The starting design is a nanobody (VHH) modelled against a RICIN domain-containing protein from Betaproteobacteria, whose sequence here may represent a single domain. All structures are computed, and the binding outcomes are predictions drawn from them rather than measurements.

Target sequence: MNRIRKPFIAALITLASATAMADTFQTRWEEVTEPLTVNGNSQFTIEDTGEGFIRIKEKFSNNYLNIETGSLKSTNITPGWHSAQWKVIQTGDGWIRLQNRWKPNQYLHVETGSAKAGPIESGWFSAQWKIIK

Starting nanobody sequence: EVQLVESGGGLVQAGGSLRLSCAASGSTFSNAFLRWYRQAPGKQRELVASIILGDILVYVDSVKGRFTISRDNAENTLYLQMNSLKPEDTAVYYCWDGDTSDGDYYYWGQGTQVTVSS

Modelled complex:
């Protein structure tokens, strides 16, 4: 089977107009085919903090992925919240982990079928991501 | 050890274009973060544009739509194409290469001056 990407390519035609302005996050865990979704949103914009961390902002709002309240949410933030900053860690084979700056033992994952931040095992594909434009 | 050398700066009229280059020697560029920063007289150095993970392009709002960051792995070179230049873009531009994985590493270039006349 081609994974042909449901080449349902009506979307392809619109993409060819070169306004690919959103990023989605695809887990390495093949059982989860939908992109990262938090609070019903799967389209994000990446901000570079300039310090070795990124912020992950919803494309159409001023909400950011964060763990300020102890669990993963997408909310407005105060500038500088470390809970809304994520370290990009390369696995060396084309995937990344996203480690929270505030709580370095917490990583973005979908091991339970929905998006969470928490401790992970090194072999969890559910905590490994590609960022798709 | 990586050494970064910027070139392509100069004096240009407002509305003009310049292409900055940053050549890396000693190793290939990191695949984590590649950045351009700038520092205007009397101001703090600030981020301008980044390539994250080789293909995620990030720009600050003031340059979005006018500047394009790119890399050429075969030439081991980072570029900043600057179009529609404004006097406010006058600064020393620095390239930056870094990896935030375990054991953070980063290198600064020496800088190249860009001056945009009104």
């Amino acid at each position: 089977m081609n994974r042909i990407r449901k080449p349902f390519i009506a979307a392809l035609i619109t993409l060819a107009s070169a306004t690919a302005m959103a990023d989605t996050f695809q887990t390495r865990w093949e059982e989860v085919t939908e992109p990262l979704t938090v609070n019903g949103n799967s389209q994000f914009t990446i901000e570079d903090t300039g310090e070795g961390f990124i912020r992950i902002k919803e494309k159409f709002s001023n909400n950011y992925l964060n763990i300020e309240t102890g669990s993963l949410k997408s909310t407005n933030i105060t500038p500088g919240w470390h809970s809304a900053q994520w370290k990009v860690i390369q696995t060396g084979d084309g995937w990344i982990r996203l480690q929270n700056r505030w709580k370095p033992n917490q990583y973005l994952h979908v091991e339970t079928g929905s998006a969470k931040a928490g401790p992970i095992e090194s072999g969890w594909f559910s905590a490994q991501w590609k960022i798709i434009k | 050890e990586v050494q970064l050398v910027e070139s392509g700066g100069g004096l240009v009229q407002a509305g003009g274009s310049l292409r900055l280059s940053c050549a890396a020697s000693g190793s290939t560029f990191s695949n984590a973060f590649l950045r351009w920063y700038r520092q205007a007289p009397g101001k703090q150095r600030e981020l301008v544009a980044s390539i994250i993970l080789g293909d995620i392009l990030v720009y600050v709002d003031s340059v979005k739509g006018r500047f394009t960051i790119s890399r050429d792995n075969a030439e081991n070179t980072l570029y900043l194409q600057m179009n529609s230049l404004k006097p406010e873009d006058t600064a020393v531009y620095y390239c930056w290469d870094g990896d935030t994985s375990d054991g953070d590493y980063y290198y600064w270039g020496q800088g190249t001056q860009v001056t945009v006349s009104s």

Numbering runs sequentially along each chain, not by an antibody scheme. The nanobody gathers around target Asp48, which forms a salt bridge with Arg35, accepts a hydrogen bond from Ser50 and lies against Phe33, Leu47 and Ile52. Binder Arg35 and Tyr37 also hydrogen-bond to the backbone of target Gly50. Nearby, Phe33, Leu53 and Ile56 cover a largely nonpolar patch on the target's strands, while CDR3 reaches target Lys87 through a salt bridge from Asp104. Each trial makes substitutions in the parent, the best design so far, and is judged against it.

The first trial changes Ile56 to Gln and Thr100 to Glu. Ile56, in CDR2, rests on target Ile46 and Ile131. Thr100, in CDR3, touches target Gly52 and makes hydrogen bonds, involving backbone atoms, with Lys87 and Val88. With this pair, predicted binding gets worse. Gln56 keeps the same neighbours, but Glu100 trades the old hydrogen bonds for one to the Gly52 backbone. The pose shifts: binder Val58 gains contact with Ile46, while Phe33 loses Val88 and Arg35 loses its bond to Gly50. These losses, or a polar amide set against isoleucines, may account for the decline.

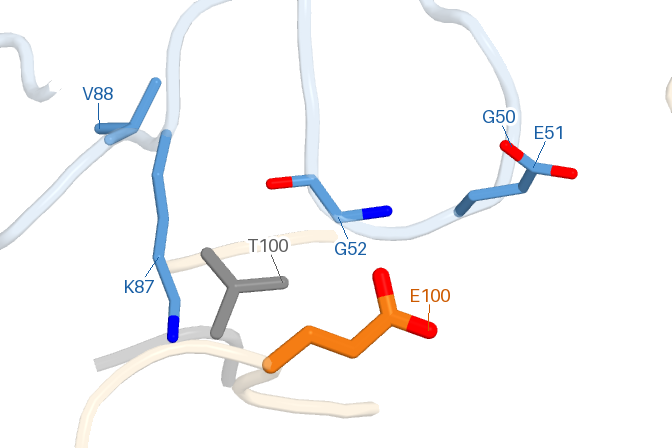
Thr100 to Glu, with the old side chain in gray, the new in orange, and target Gly50, Glu51, Gly52, Lys87 and Val88 in blue. Throughout, dashed lines are the polar contacts of just the one model drawn; only those that persist from model to model count as bonds in the text.

The second trial, in CDR1, changes Asn31 to Asp and Phe33 to Tyr. Asn31 hydrogen-bonds to target Gln90, and Phe33 lies against Asp48, Ile54 and Val88. Once both are made, the modelled interaction is weakened. In a shifted pose, Asp31 only grazes Gln90, and Tyr33 keeps Asp48 and Ile54 but not Val88. Contacts lost with nothing in return are a plausible cause.

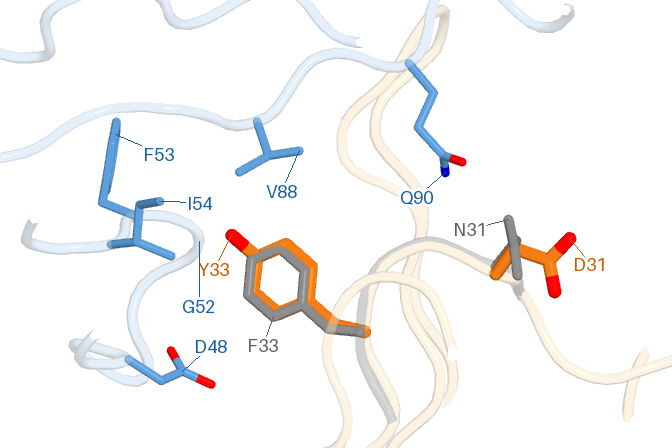
Phe33 to Tyr and Asn31 to Asp, near target Asp48, Ile54, Val88 and Gln90.

Next, Leu53 goes to Tyr and Val58 to Phe, both in CDR2. Leu53 sits against target Val88, Gln90 and Ile96, whereas Val58 just brushes Ile46 and Asp48. The predicted effect is a large reduction in binding. The variant cannot be placed reliably, so its contacts are unknown, though a rigid ring may be too large for the space leucine fills.

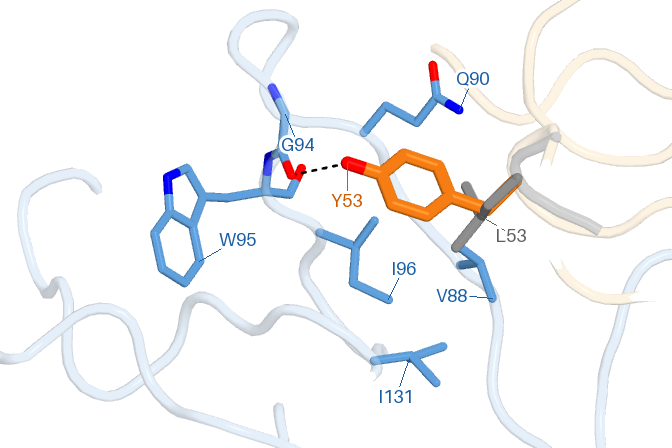
Leu53 to Tyr, beside target Val88, Gln90 and Ile96.

The fourth trial changes Ser50 to Pro, at a hydrogen bond to target Asp48, and Ile56 to Leu, against target Ile46 and Ile131. Here computed binding gets much worse, and no dependable arrangement emerges. Proline lacks the hydroxyl and constrains the backbone, making it the likelier culprit, although the change of branching at 56 is not tested alone.

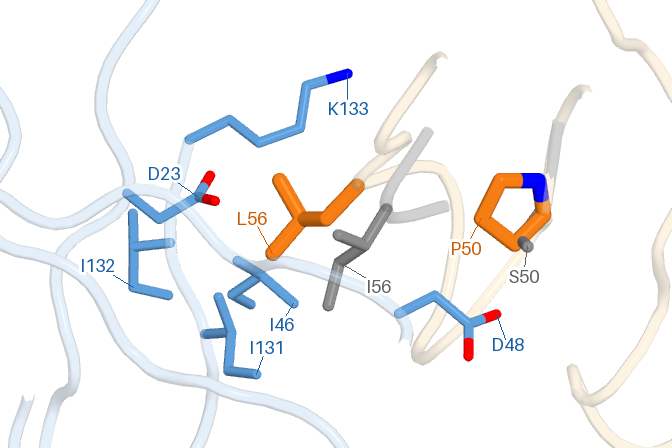
Ile56 to Leu and Ser50 to Pro, with target Ile46, Asp48 and Ile131.

The fifth trial pairs Leu53 to Tyr with Asp55 to Glu. Leu53 contacts target Val88, Gln90 and Ile96, and Asp55 lightly touches Lys133. Once these are made, the predicted interaction is severely undermined, leaving the pose uncertain. Tyr53 has now fared badly with different partners, which suggests that this site suits a smaller aliphatic residue.

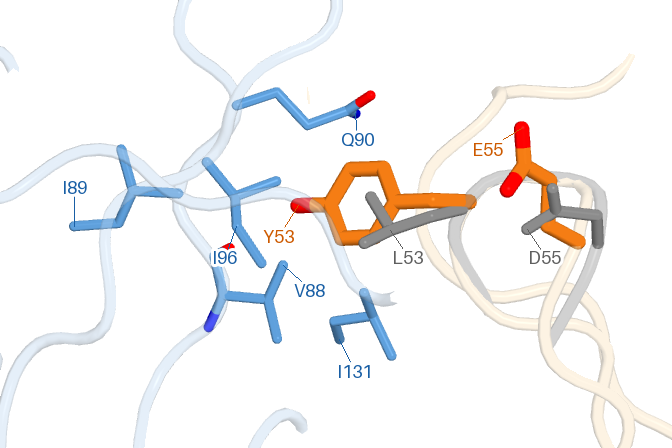
Leu53 to Tyr and Asp55 to Glu, with target Val88, Gln90, Ile96 and Ile131.

The sixth trial changes Asn31 to Pro, where the amide bonds to target Gln90, and Phe33 to Tyr, over Asp48, Ile54 and Val88. The effect on modelled binding is a steep reduction, with no trustworthy complex. Because Tyr33 still gives a defined pose alongside Asp31, the further damage probably comes from proline restricting CDR1.

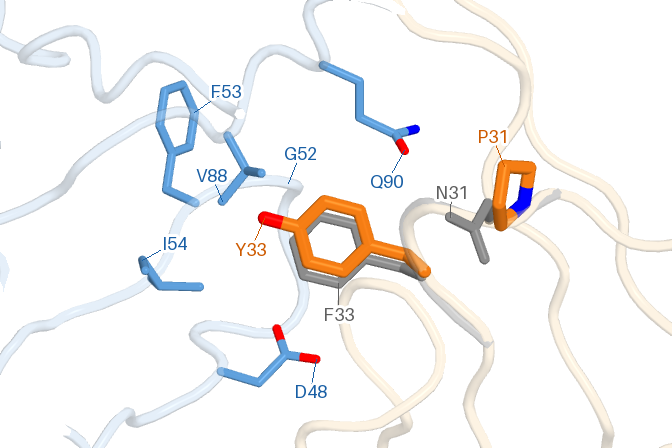
Phe33 to Tyr and Asn31 to Pro, near target Asp48, Ile54, Val88 and Gln90.

In the seventh trial, Ile56 goes to Phe and Asp99 to Ser. Ile56 covers target Ile46 and Ile131, while Asp99, in CDR3, scarcely reaches Gln90. Predicted binding gets far worse, and the nanobody's position is unresolved. Phenylalanine is still nonpolar, so its shape may be at fault, but Asp99 could also help organise its own loop.

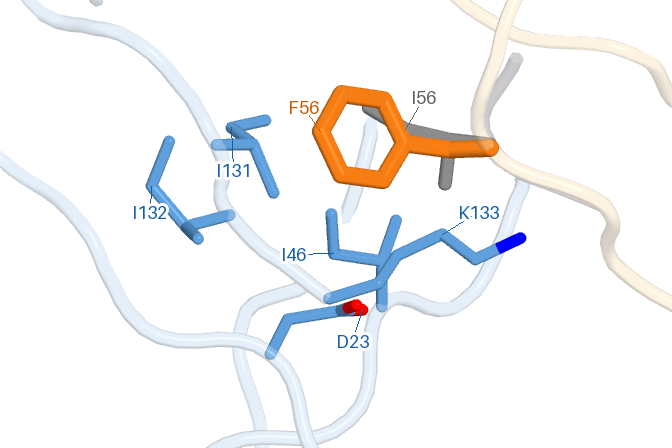
Ile56 to Phe, facing target Ile46 and Ile131.

The eighth trial changes Asn31 to Glu and Phe33 to Met, altering the partner of target Gln90 and the ring against Asp48, Ile54 and Val88. Once both are in place, the computed interaction is greatly weakened, with no convincing pose. Flexible methionine may be a poor replacement for a flat ring, though the longer, charged Glu31 could contribute.

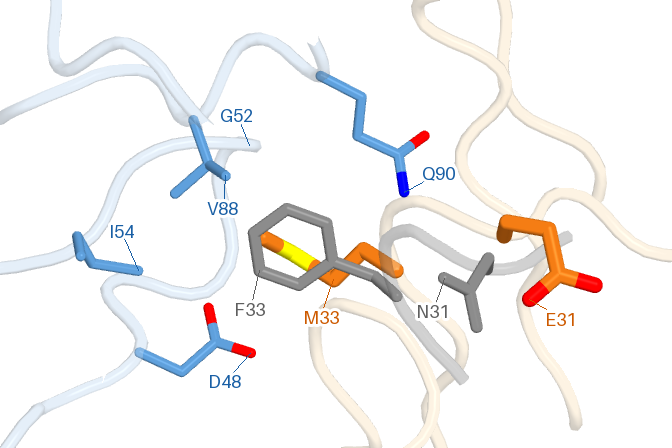
Phe33 to Met and Asn31 to Glu, with target Asp48, Ile54, Val88 and Gln90.

The ninth trial takes Ile56 to Gly and Ser101 to Val. Ile56 meets target Ile46 and Ile131, and Ser101 hydrogen-bonds to the backbone of Gln90. The predicted effect is a sharp reduction, and the placement is unreliable. Glycine offers no side chain to cover the isoleucines and valine has no hydroxyl, so either loss could matter.

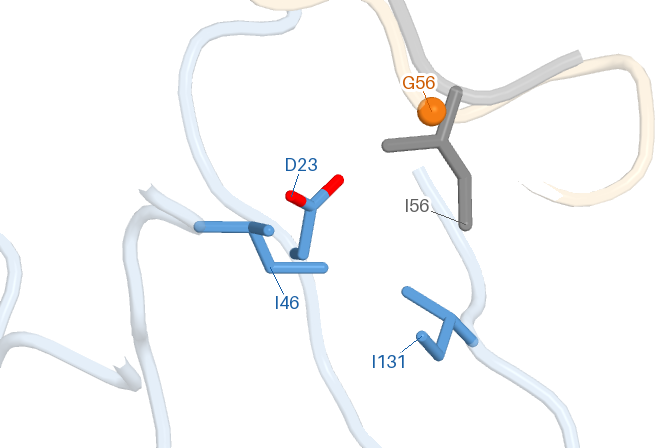
Ile56 to Gly, opposite target Ile46 and Ile131.

The tenth trial changes Phe33 to Tyr and Val58 to Tyr. Phe33 lies on target Asp48, Ile54 and Val88, and Val58 has only marginal contact with Ile46 and Asp48. With this pair, predicted binding gets better, and the variant becomes the parent. The pose shifts, and Tyr58 now lies along Glu47 and Asp48. Tyr33 retains only Asp48, and binder Thr100 loses its bond to Val88. Since Tyr33 has appeared only in poorer variants until now, the gain plausibly comes from Tyr58, whose long, polar-tipped side chain suits an acidic surface that valine hardly reaches. Neither substitution is isolated, however.

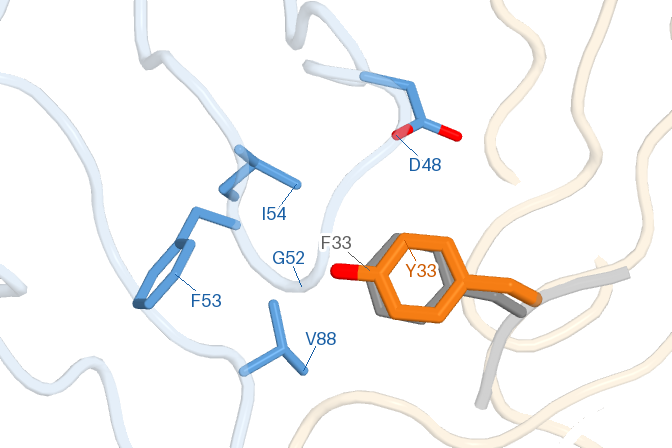
Phe33 to Tyr, among target Asp48, Gly52, Ile54 and Val88.

The eleventh trial changes Ile52 to Tyr, against target Asp48, and Thr100 to Lys, against target Gly52. Once these are made, the modelled interaction is badly undermined, and no settled pose is found. A ring at 52 may crowd the residues already surrounding Asp48, while lysine's part is unknown.

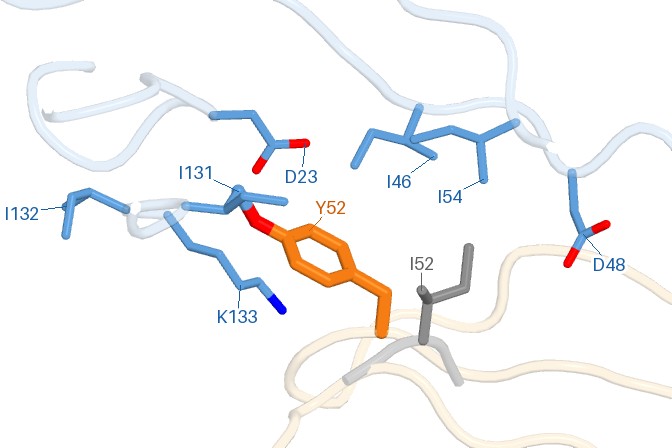
Ile52 to Tyr, near target Ile46, Asp48, Ile54 and Ile131.

Next come Tyr58 to Ile and Thr100 to Asp. Tyr58 covers target Glu47 and Asp48, and Thr100 touches Gly52. The effect on predicted binding is a large reduction, with the complex left ill defined. Isoleucine probably lacks tyrosine's reach, and Asp100 would put negative charge near target Glu51, a concern that also fits the earlier Glu100.

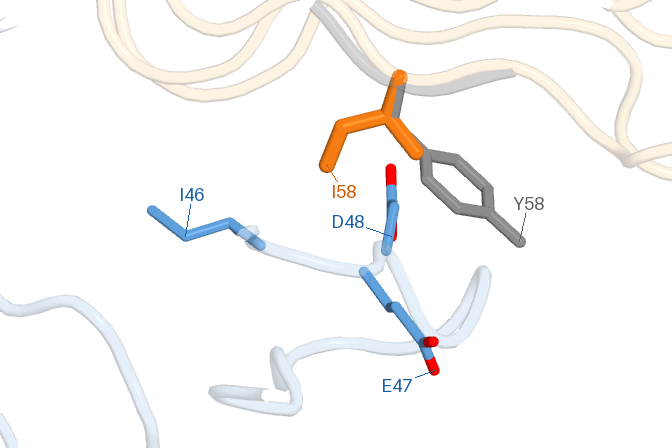
Tyr58 to Ile, beside target Ile46, Glu47 and Asp48.

The thirteenth trial changes Leu53 to Arg and Asp55 to Ser. Leu53 still meets target Val88, Gln90 and Ile96, and in this parent Asp55 has a backbone hydrogen bond with Lys133. Computed binding gets much worse, and the pose is doubtful. Arginine, like tyrosine, is larger and more polar than leucine and may fit this patch poorly. Ser55 also removes a negative charge near the lysine.

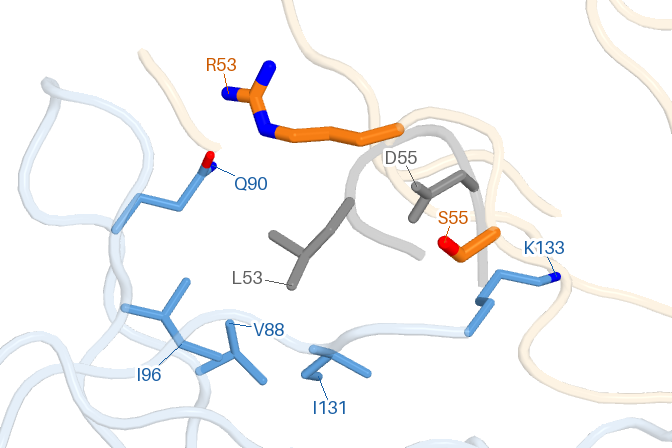
Leu53 to Arg and Asp55 to Ser, with target Val88, Gln90, Ile96 and Lys133.

The fourteenth trial takes Ser50 to Asp and Ser101 to Ile. Ser50 hydrogen-bonds to target Asp48, while Ser101 now only skims Lys87, Val88 and Ile89. Once both are made, the predicted interaction is greatly weakened and cannot be modelled with confidence. Repulsion between Asp50 and target Asp48 is a likely reason, although the bulkier Ile101 may add to it.

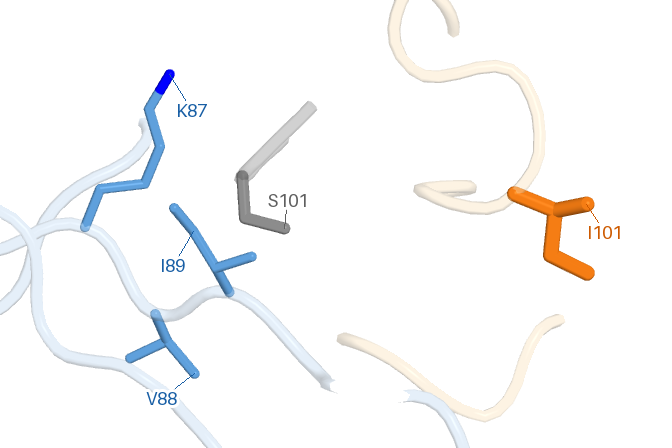
Ser101 to Ile, next to target Lys87, Val88 and Ile89.

The fifteenth trial changes Asn31 to Asp and Ala32 to Leu, where both old residues make only slight contact with target Gln90. The predicted effect is an improvement, and both substitutions carry forward. Asp31 remains marginal, but Leu32 reaches Val88 and Gln90, probably adding nonpolar burial that alanine is too short to supply. Unlike in the second trial, Asn31 has no hydrogen bond to lose here, which may explain why aspartate is now tolerated.

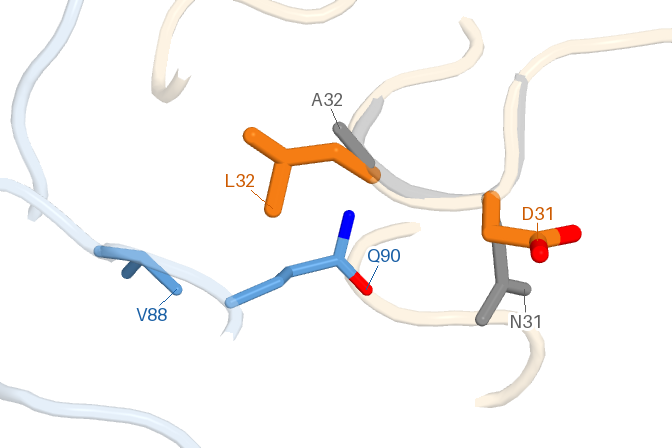
Ala32 to Leu and Asn31 to Asp, facing target Val88 and Gln90.

The sixteenth trial changes Tyr33 to Asn and Ser50 to Asn. In this parent Tyr33 touches target Asp48 and Ile54, and Ser50 keeps its bond to Asp48. Modelled binding gets far worse, with no credible pose. As with Met33, losing the ring may matter. Asparagine can donate a hydrogen bond at 50, but may be too large to do so in serine's place.

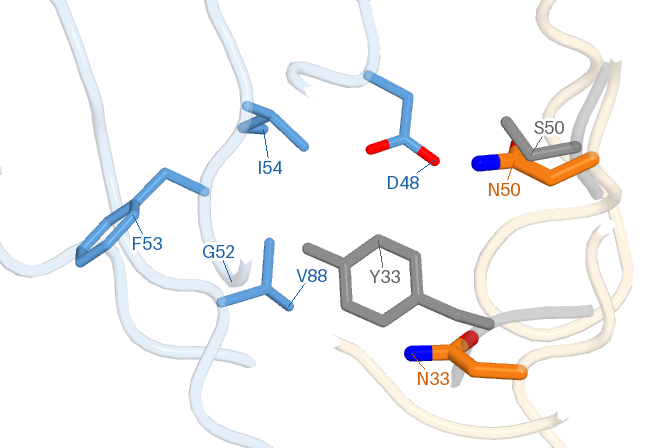
Tyr33 to Asn and Ser50 to Asn, around target Asp48, Ile54 and Val88.

The seventeenth trial changes Thr100 to Tyr and Gly103 to Asp, both in CDR3. Thr100 touches target Gly52 and has a backbone hydrogen bond with Lys87, whereas Gly103 has no consistent partner. Once these are made, the predicted interaction is strengthened, and both are kept. The pose shifts, and Tyr100 spreads over Glu51 and Gly52, giving up the Lys87 bond. A broad, uncharged ring may suit this exposed loop better than the charged residues tried earlier. Asp103 makes no lasting contact, so the contacts cannot explain any contribution it makes.

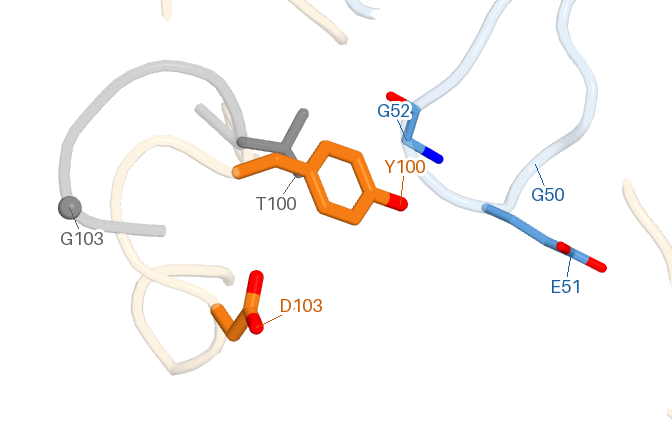
Thr100 to Tyr and Gly103 to Asp, by target Gly50, Glu51 and Gly52.

This last variant is the best overall, carrying Asp31, Leu32, Tyr33, Tyr58, Tyr100 and Asp103. Its interface is modelled with confidence, and its predicted binding is far better than that of the starting design.

Final nanobody sequence: EVQLVESGGGLVQAGGSLRLSCAASGSTFSDLYLRWYRQAPGKQRELVASIILGDILYYVDSVKGRFTISRDNAENTLYLQMNSLKPEDTAVYYCWDGDYSDDDYYYWGQGTQVTVSS

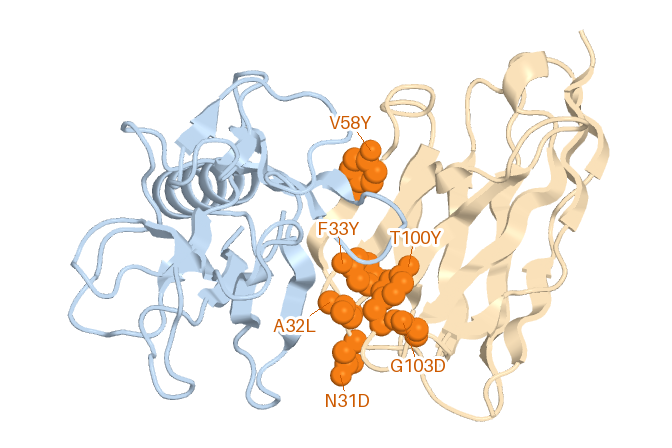
The final complex, with the target in pale blue, the binder in pale orange and side chains that differ from the start as orange spheres.

The predictions favor a binder built around target Asp48, with Arg35 supplying the opposite charge, Ser50 a small hydrogen-bond donor, and Leu47, Ile52 and an aromatic residue at 33 enclosing it. Binder Tyr37 holds the backbone of target Gly50, and Asp55 bonds to Lys133. The nonpolar patch appears to want aliphatic side chains, with Leu32 and Leu53 over target Val88 and Gln90, Leu53 also on Ile96, and Ile56 on Ile46 and Ile131. Along the acidic stretch, the models favor tyrosines at 58, over target Glu47 and Asp48, and at 100, over Glu51 and Gly52. The starting hydrogen bonds to Gln90 and the salt bridge to Lys87 seem dispensable. Because every substitution is tested in a pair, the cautions are inferences, but the predictions argue against replacing Ser50 or Ile56, larger residues at 52 or 53, removing the ring at 33, proline at 31, and charge at 100.